A nanobody at the edge of a FeoA strand

Let's begin with a glutamine. It sat on a strand of our target, ferrous iron transport protein A (FeoA) from bacteria, offering hydrogen bonds from both its backbone and its side chain amid largely hydrophobic neighbours.

The target's sequence was MRKRHRQRGHPEESAEDTLPLTALRVGEAGTVRELRLHDHTIAQKLLALGVVPGVRVKVVQRFPVYVLQIGFTQIAIDHHLAKAVRVEPDTET

The starting nanobody's sequence was QVQLQESGGGLVQAGGSLRLSCAASGSSFSLRTMGWYRQAPGKQRELLASINSSGSTYYADSVKDRFTISRDNAKNTVYLQINSLKPEDTAVYYCNSRLDLGGGIALIYWGQGTQVTVSS

Everything I say about binding rests on computed structures and computed outcomes, with nothing measured. Residues are numbered sequentially along each chain, without an antibody scheme.

That glutamine was the target's Q74. The binder's CDR3 loop lay alongside it, with G104, A106 and I108 making backbone hydrogen bonds to the target's D78, A76 and Q74, respectively. The binder's framework W110 also hydrogen-bonded to Q74, while its L101, I105 and L107 reached the target's helical residues. This was the initial working design, meaning the best so far, on which each step was built.

The first step was I to M at position 105 of the binder, in CDR3. The takeaway was that predicted binding deteriorated sharply. Isoleucine had nestled against the target's K45, L46, I77 and L81, whereas the methionine variant could not be placed reliably. A longer, more flexible side chain may have fitted that space poorly.

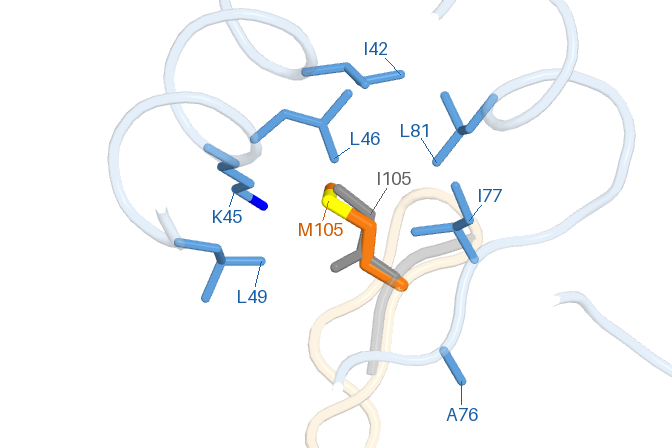
I to M at position 105, with the old side chain in gray, the new one in orange, and target residues including K45, L46, I77 and L81 in blue. Only one of the repeated predictions is pictured each time, with dashes for its possible hydrogen bonds; a bond that most other predictions lack is treated as absent in the text.

Next came G to L at position 104, L to T at 107 and I to H at 108. For this variant, predicted binding fell a long way, and no dependable pose emerged. The original residues had held the target's D78, L49, and Q74 with A76, respectively. Added bulk or lost hydrophobic surface could each have been responsible.

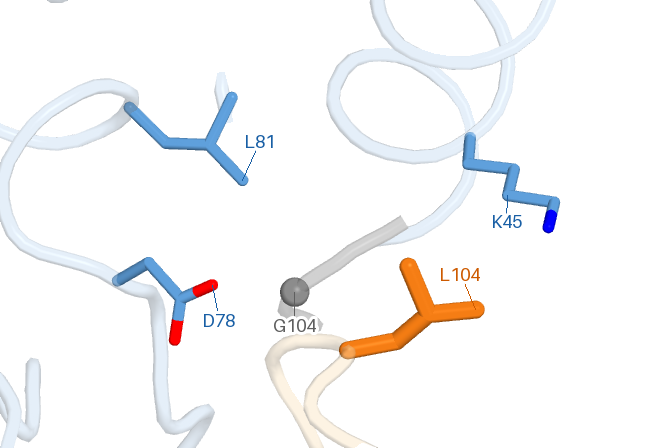
G to L at position 104, laid onto the earlier design's pose, with the target's K45, D78 and L81.

The following step combined G to L at position 103, A to V at 106 and L to W at 107. Relative to the working design, it was predicted to strongly disfavor complex formation. The binder's G103 had only grazed the target's I42 and L81, while A106 had bonded to A76 and L107 had leaned on L49. Every replacement was larger, so crowding was plausible, though there was no trustworthy pose to check.

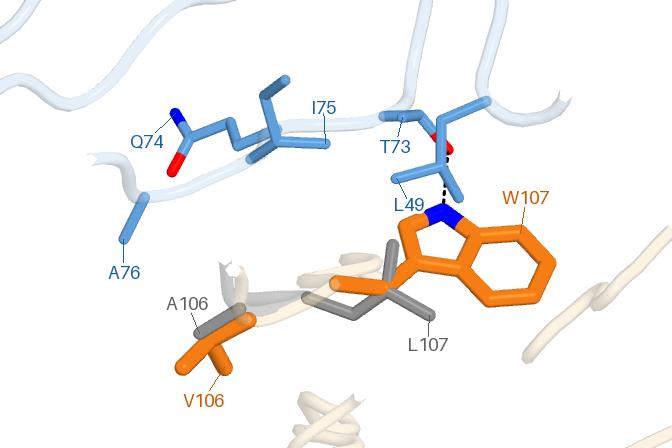
L to W at position 107 and A to V at 106, with the target's L49, Q74, I75 and A76.

With G to E at position 104 alone, the binder was predicted to bind much less readily, and its placement became uncertain. The glycine's backbone had bonded to the target's D78. Glutamate could have repelled that aspartate, but the earlier leucine variant suggested a broader possibility: the loop may have needed glycine's small size and backbone freedom.

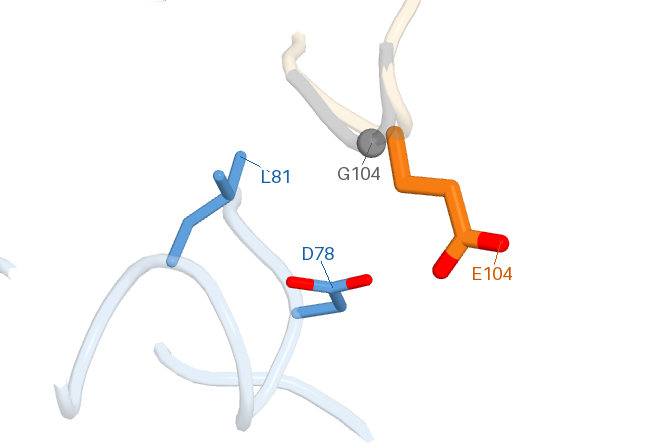
G to E at position 104, with the target's D78 and L81.

Then came G to R at position 103, A to E at 106 and I to L at 108. Against the target, this variant was predicted to perform worse than the working design. Yet the arginine formed a salt bridge with the target's D39 and rested on T41 and I42. The glutamate kept the backbone bond to A76, and the leucine kept the hold on Q74 and A76 while reaching V67. These added contacts did not explain the decline.

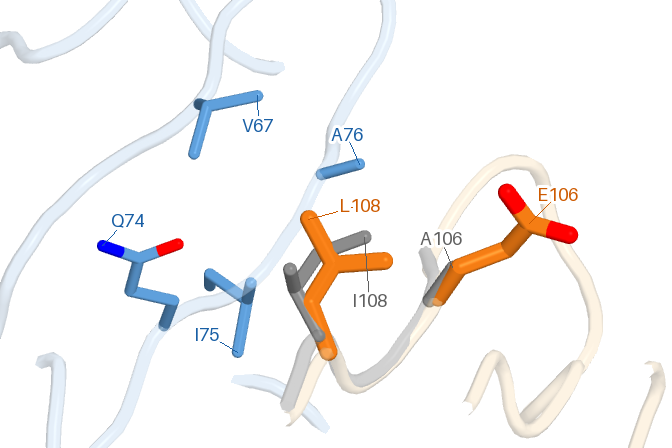
I to L at position 108 and A to E at 106, with the target's V67, Q74, I75 and A76.

For I to T at position 108, the takeaway was weaker predicted binding. Threonine preserved the backbone bond to the target's Q74 and the packing on A76, but no longer packed against Q74. It branches like isoleucine, so I inferred that its polar hydroxyl was a poor substitute for hydrocarbon here.

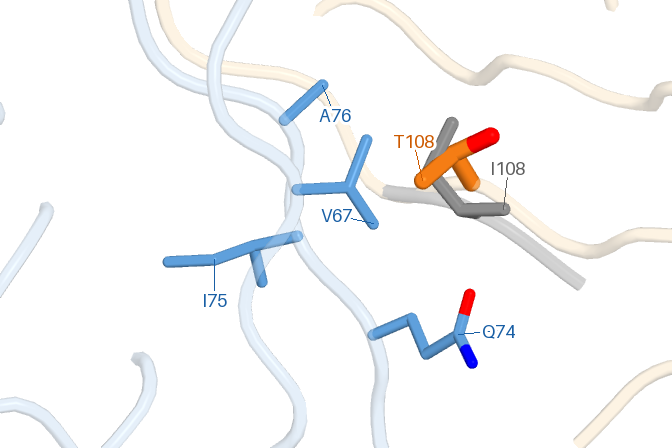
I to T at position 108, with the target's V67, Q74, I75 and A76.

Another step made G to K at position 102, G to L at 103 and G to Y at 104. Binding was predicted to deteriorate greatly, with no clear pose. The first two glycines had merely brushed the target, at K45 and at I42 and L81, while the third had bonded to D78. Losing G104 might have been enough, but this step could not separate the changes.

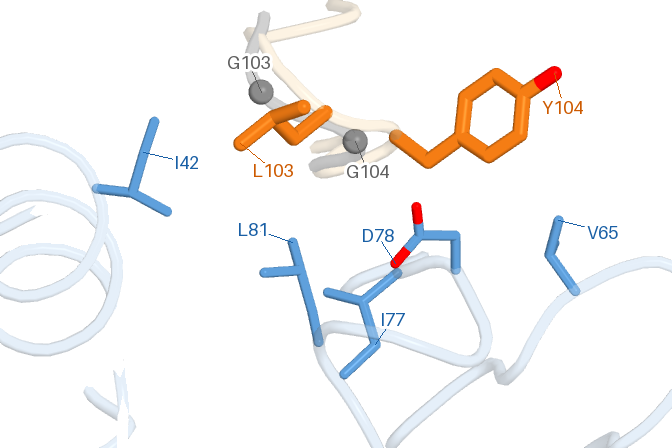
G to Y at position 104 and G to L at 103, with the target's I42, V65, I77, D78 and L81.

Next were S to G at position 28, in CDR1, L to F at 101 and A to S at 106. Together they seemed, in the prediction, to disfavor the complex heavily. The binder's S28 had made no lasting contact, but L101 had bonded through its backbone to the target's K45 and packed on L49, and A106 had paired with A76. A rigid ring at 101 might have disturbed this arrangement, though the variant gave no reliable structure to show it.

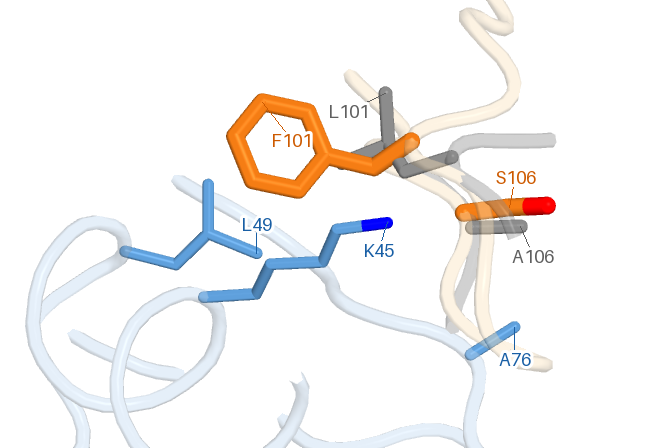
L to F at position 101 and A to S at 106, with the target's K45, L49 and A76.

After I to V at position 105, the binder was expected to bind less readily, though the drop was smaller than with methionine. Its pose was again unresolved. Valine is one carbon shorter than isoleucine and perhaps, in this version of the loop, matched the target's K45, L46, I77 and L81 less well.

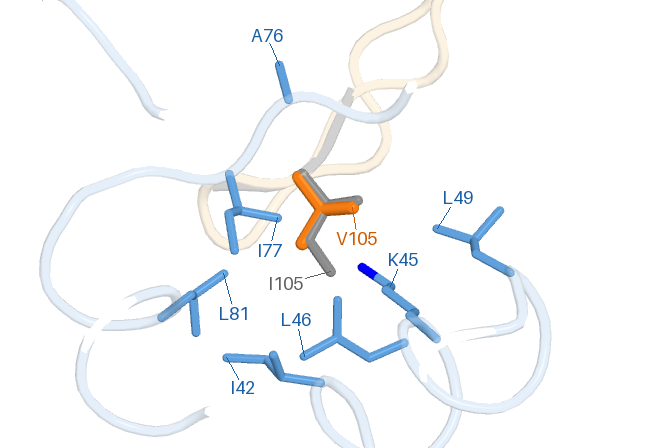
I to V at position 105, with the target's K45, L46, I77 and L81 among the residues drawn.

The variant with G to M at position 102, L to Q at 107 and I to V at 108 performed far worse than the working design in the prediction. The old residues had lain by the target's K45, on L49, and along Q74 and A76, respectively, and the new ones could not be located with confidence. Polar glutamine may have been a poor partner for L49, but no change was tested alone in this step.

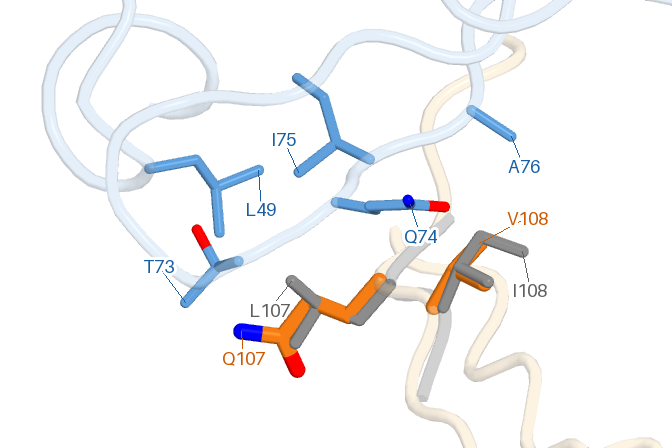
I to V at position 108 and L to Q at 107, with the target's L49, Q74, I75 and A76.

Then came R to D at position 98, in CDR3, A to S at 106 and L to P at 107. The upshot was that predicted binding deteriorated, without a settled pose. The binder's R98 had only skimmed the target's A76, while A106 had bonded to it and L107 had packed on L49. A reversed charge, a new hydroxyl and a stiffer backbone arrived together, leaving the cause open.

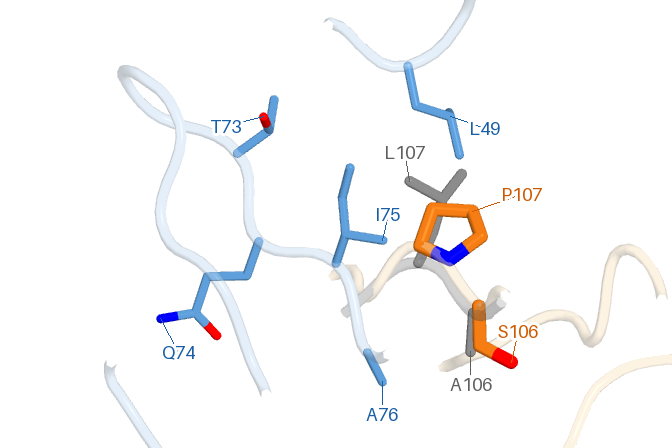
L to P at position 107 and A to S at 106, with the target's L49, Q74, I75 and A76.

For I to V at position 108 on its own, predicted binding improved. Valine kept the backbone bond to the target's Q74 and the packing on Q74 and A76, and added V67 and I75. The binder's framework Y37 and L47 also met the target's Q61 and P64, while L107 eased off L49. A compact, nonpolar side chain may have let the binder settle closer to the strand. This became the working design, and it suggested that the other changes had driven the earlier loss in the variant containing V108.

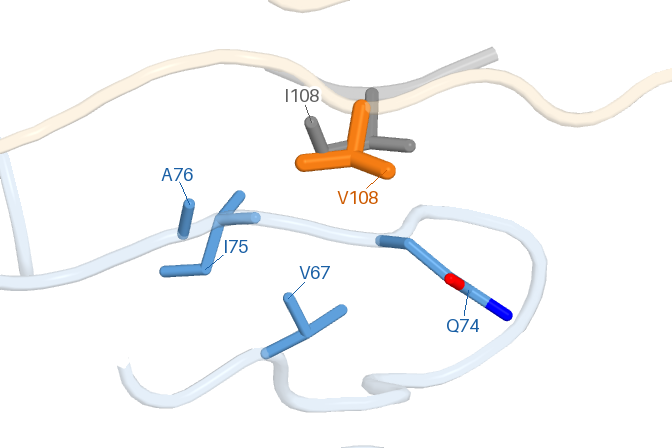
I to V at position 108, with the target's V67, Q74, I75 and A76.

Relative to that design, R to F at position 98 was predicted to favor complex formation. Arginine had hardly reached the target's V65 and A76, whereas phenylalanine packed against both, although the binder's I105 lost its packing on the target's I77. An aromatic ring presumably suited this nonpolar patch better than a charged group. F98 joined V108 in the working design.

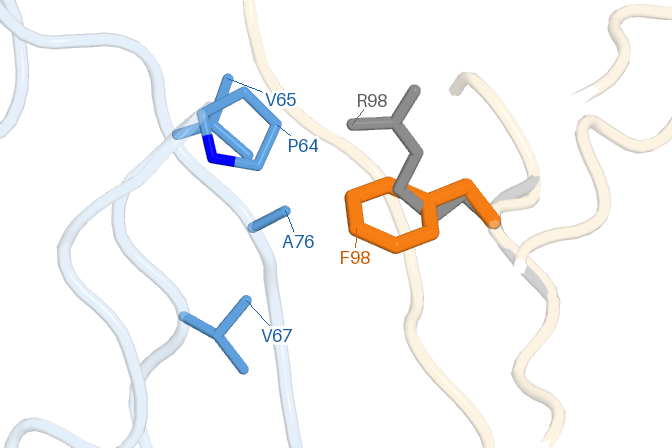
R to F at position 98, with the target's P64, V65, V67 and A76.

With G to V at position 103, G to A at 104 and L to G at 107, the binder was modelled as binding far less readily and had no convincing pose. The binder's G103 and L107 had been touching the target only lightly, while G104 had still bonded to D78. The result fitted a need for glycine at 104, though it could not show that a methyl group there was enough to do the damage.

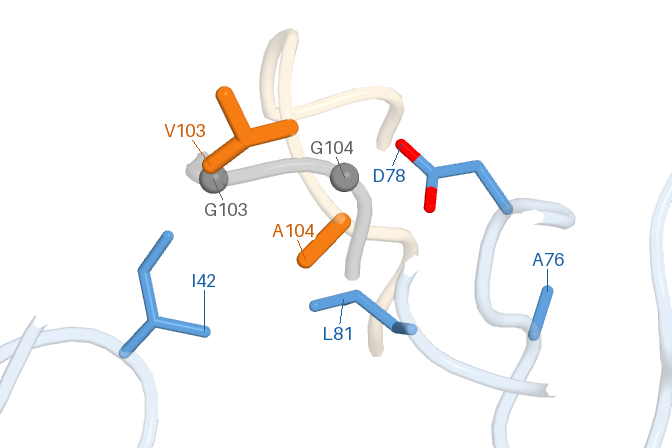
G to V at position 103 and G to A at 104, laid onto the earlier design's pose, with the target's I42, A76, D78 and L81.

The variant with G to N at position 102, I to A at 105 and L to P at 107 was predicted to perform better than the working design. Asparagine made no steady contact, where glycine had grazed the target's K45. Alanine gave up K45, L46 and L81 and packed on I77, and proline restored packing on L49. The binder's L101 left the target's K45 and L49 and gained V65 and A76. The binder's Y58, in CDR2, gained the target's P64, while its Y37 stopped packing on Q61.

I read this as the loop shifting toward the strand, perhaps helped by less bulk at 105 and proline's rigidity. Isoleucine at 105 was evidently dispensable in this setting, and proline had appeared in a losing combination too, so context seemed to matter. No change could claim the gain alone, and all three entered the working design.

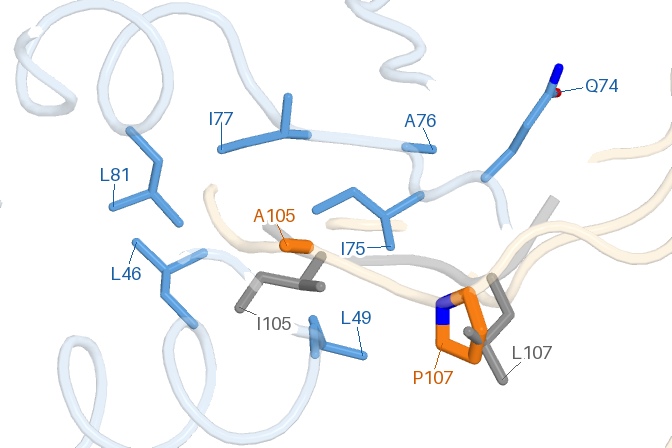
I to A at position 105 and L to P at 107, with the target's L46, L49, I77 and L81 among the residues drawn.

For L to S at position 31, the takeaway was that predicted binding held about steady. This CDR1 position made no sustained contact with the target before or after, which probably explained the indifference. The working design kept its leucine.

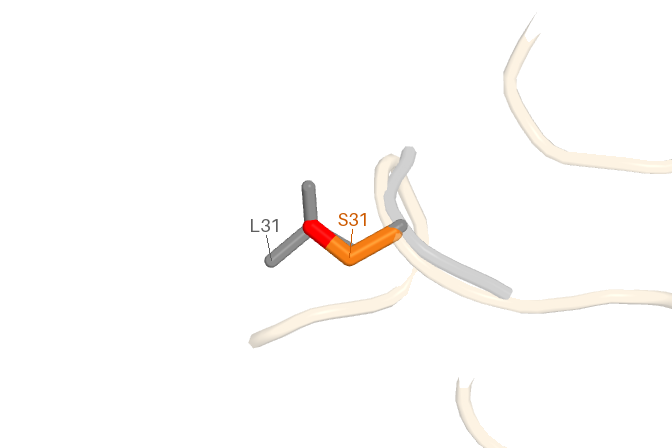
L to S at position 31, with no target residue close enough to be drawn.

Then came Y to S at position 58, L to F at 101 and V to R at 108. Predicted binding dropped steeply, and the pose was left in doubt. The tyrosine had packed on the target's F63 and P64, the leucine on V65, A76, I77 and D78, and the valine on Q74, I75 and A76. Removing one ring, adding another and putting a long, charged side chain against the strand could each have hurt.

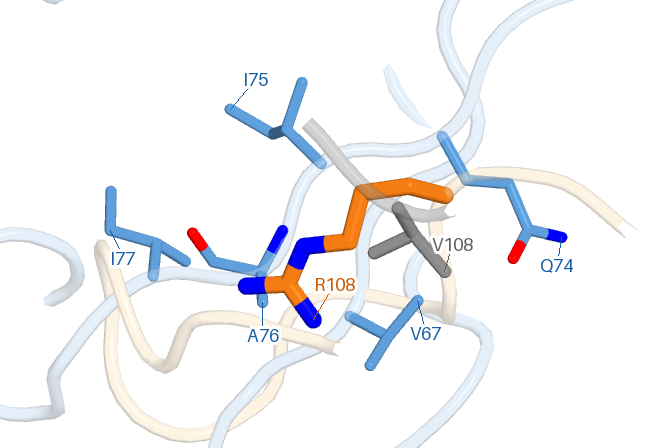
V to R at position 108, laid onto the earlier design's pose, with the target's V67, Q74, I75, A76 and I77.

The best design overall therefore carried F98, N102, A105, P107 and V108. It was predicted to bind far better than the start, with a confidently modelled interface.

Its sequence was QVQLQESGGGLVQAGGSLRLSCAASGSSFSLRTMGWYRQAPGKQRELLASINSSGSTYYADSVKDRFTISRDNAKNTVYLQINSLKPEDTAVYYCNSFLDLNGGAAPVYWGQGTQVTVSS

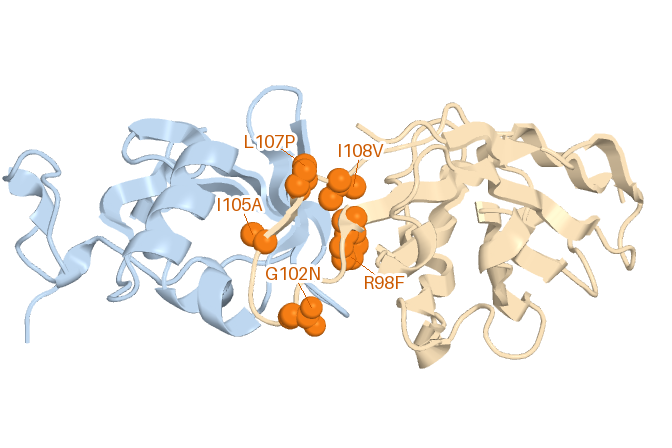
The whole final complex, with the target in pale blue, the binder in pale orange and the side chains that differ from the start as orange spheres.

So what did this target want? The predictions favored a CDR3 that paired with it backbone to backbone, through binder positions 104, 106 and 108 against the target's D78, A76 and Q74. They favored glycine at 104, a small nonpolar valine at 108 and an aromatic ring at 98 over the target's V65 and A76. The best design also kept alanine at 106 and leucine at 101, with A105 on the target's I77 and P107 on L49, those two supported only as a package with N102. Around the loop, the binder's Y58 covered the target's F63 and P64, and its Y37 and W110 hydrogen-bonded to Q61 and Q74.

The predictions argued against replacing G104, putting a polar side chain at 108 or lengthening the one at 105. Less certainly, since these were only tried in combination, they argued against phenylalanine at 101 and larger side chains at 103 and 106. What they favored was compact, nonpolar packing around an undisturbed backbone pairing.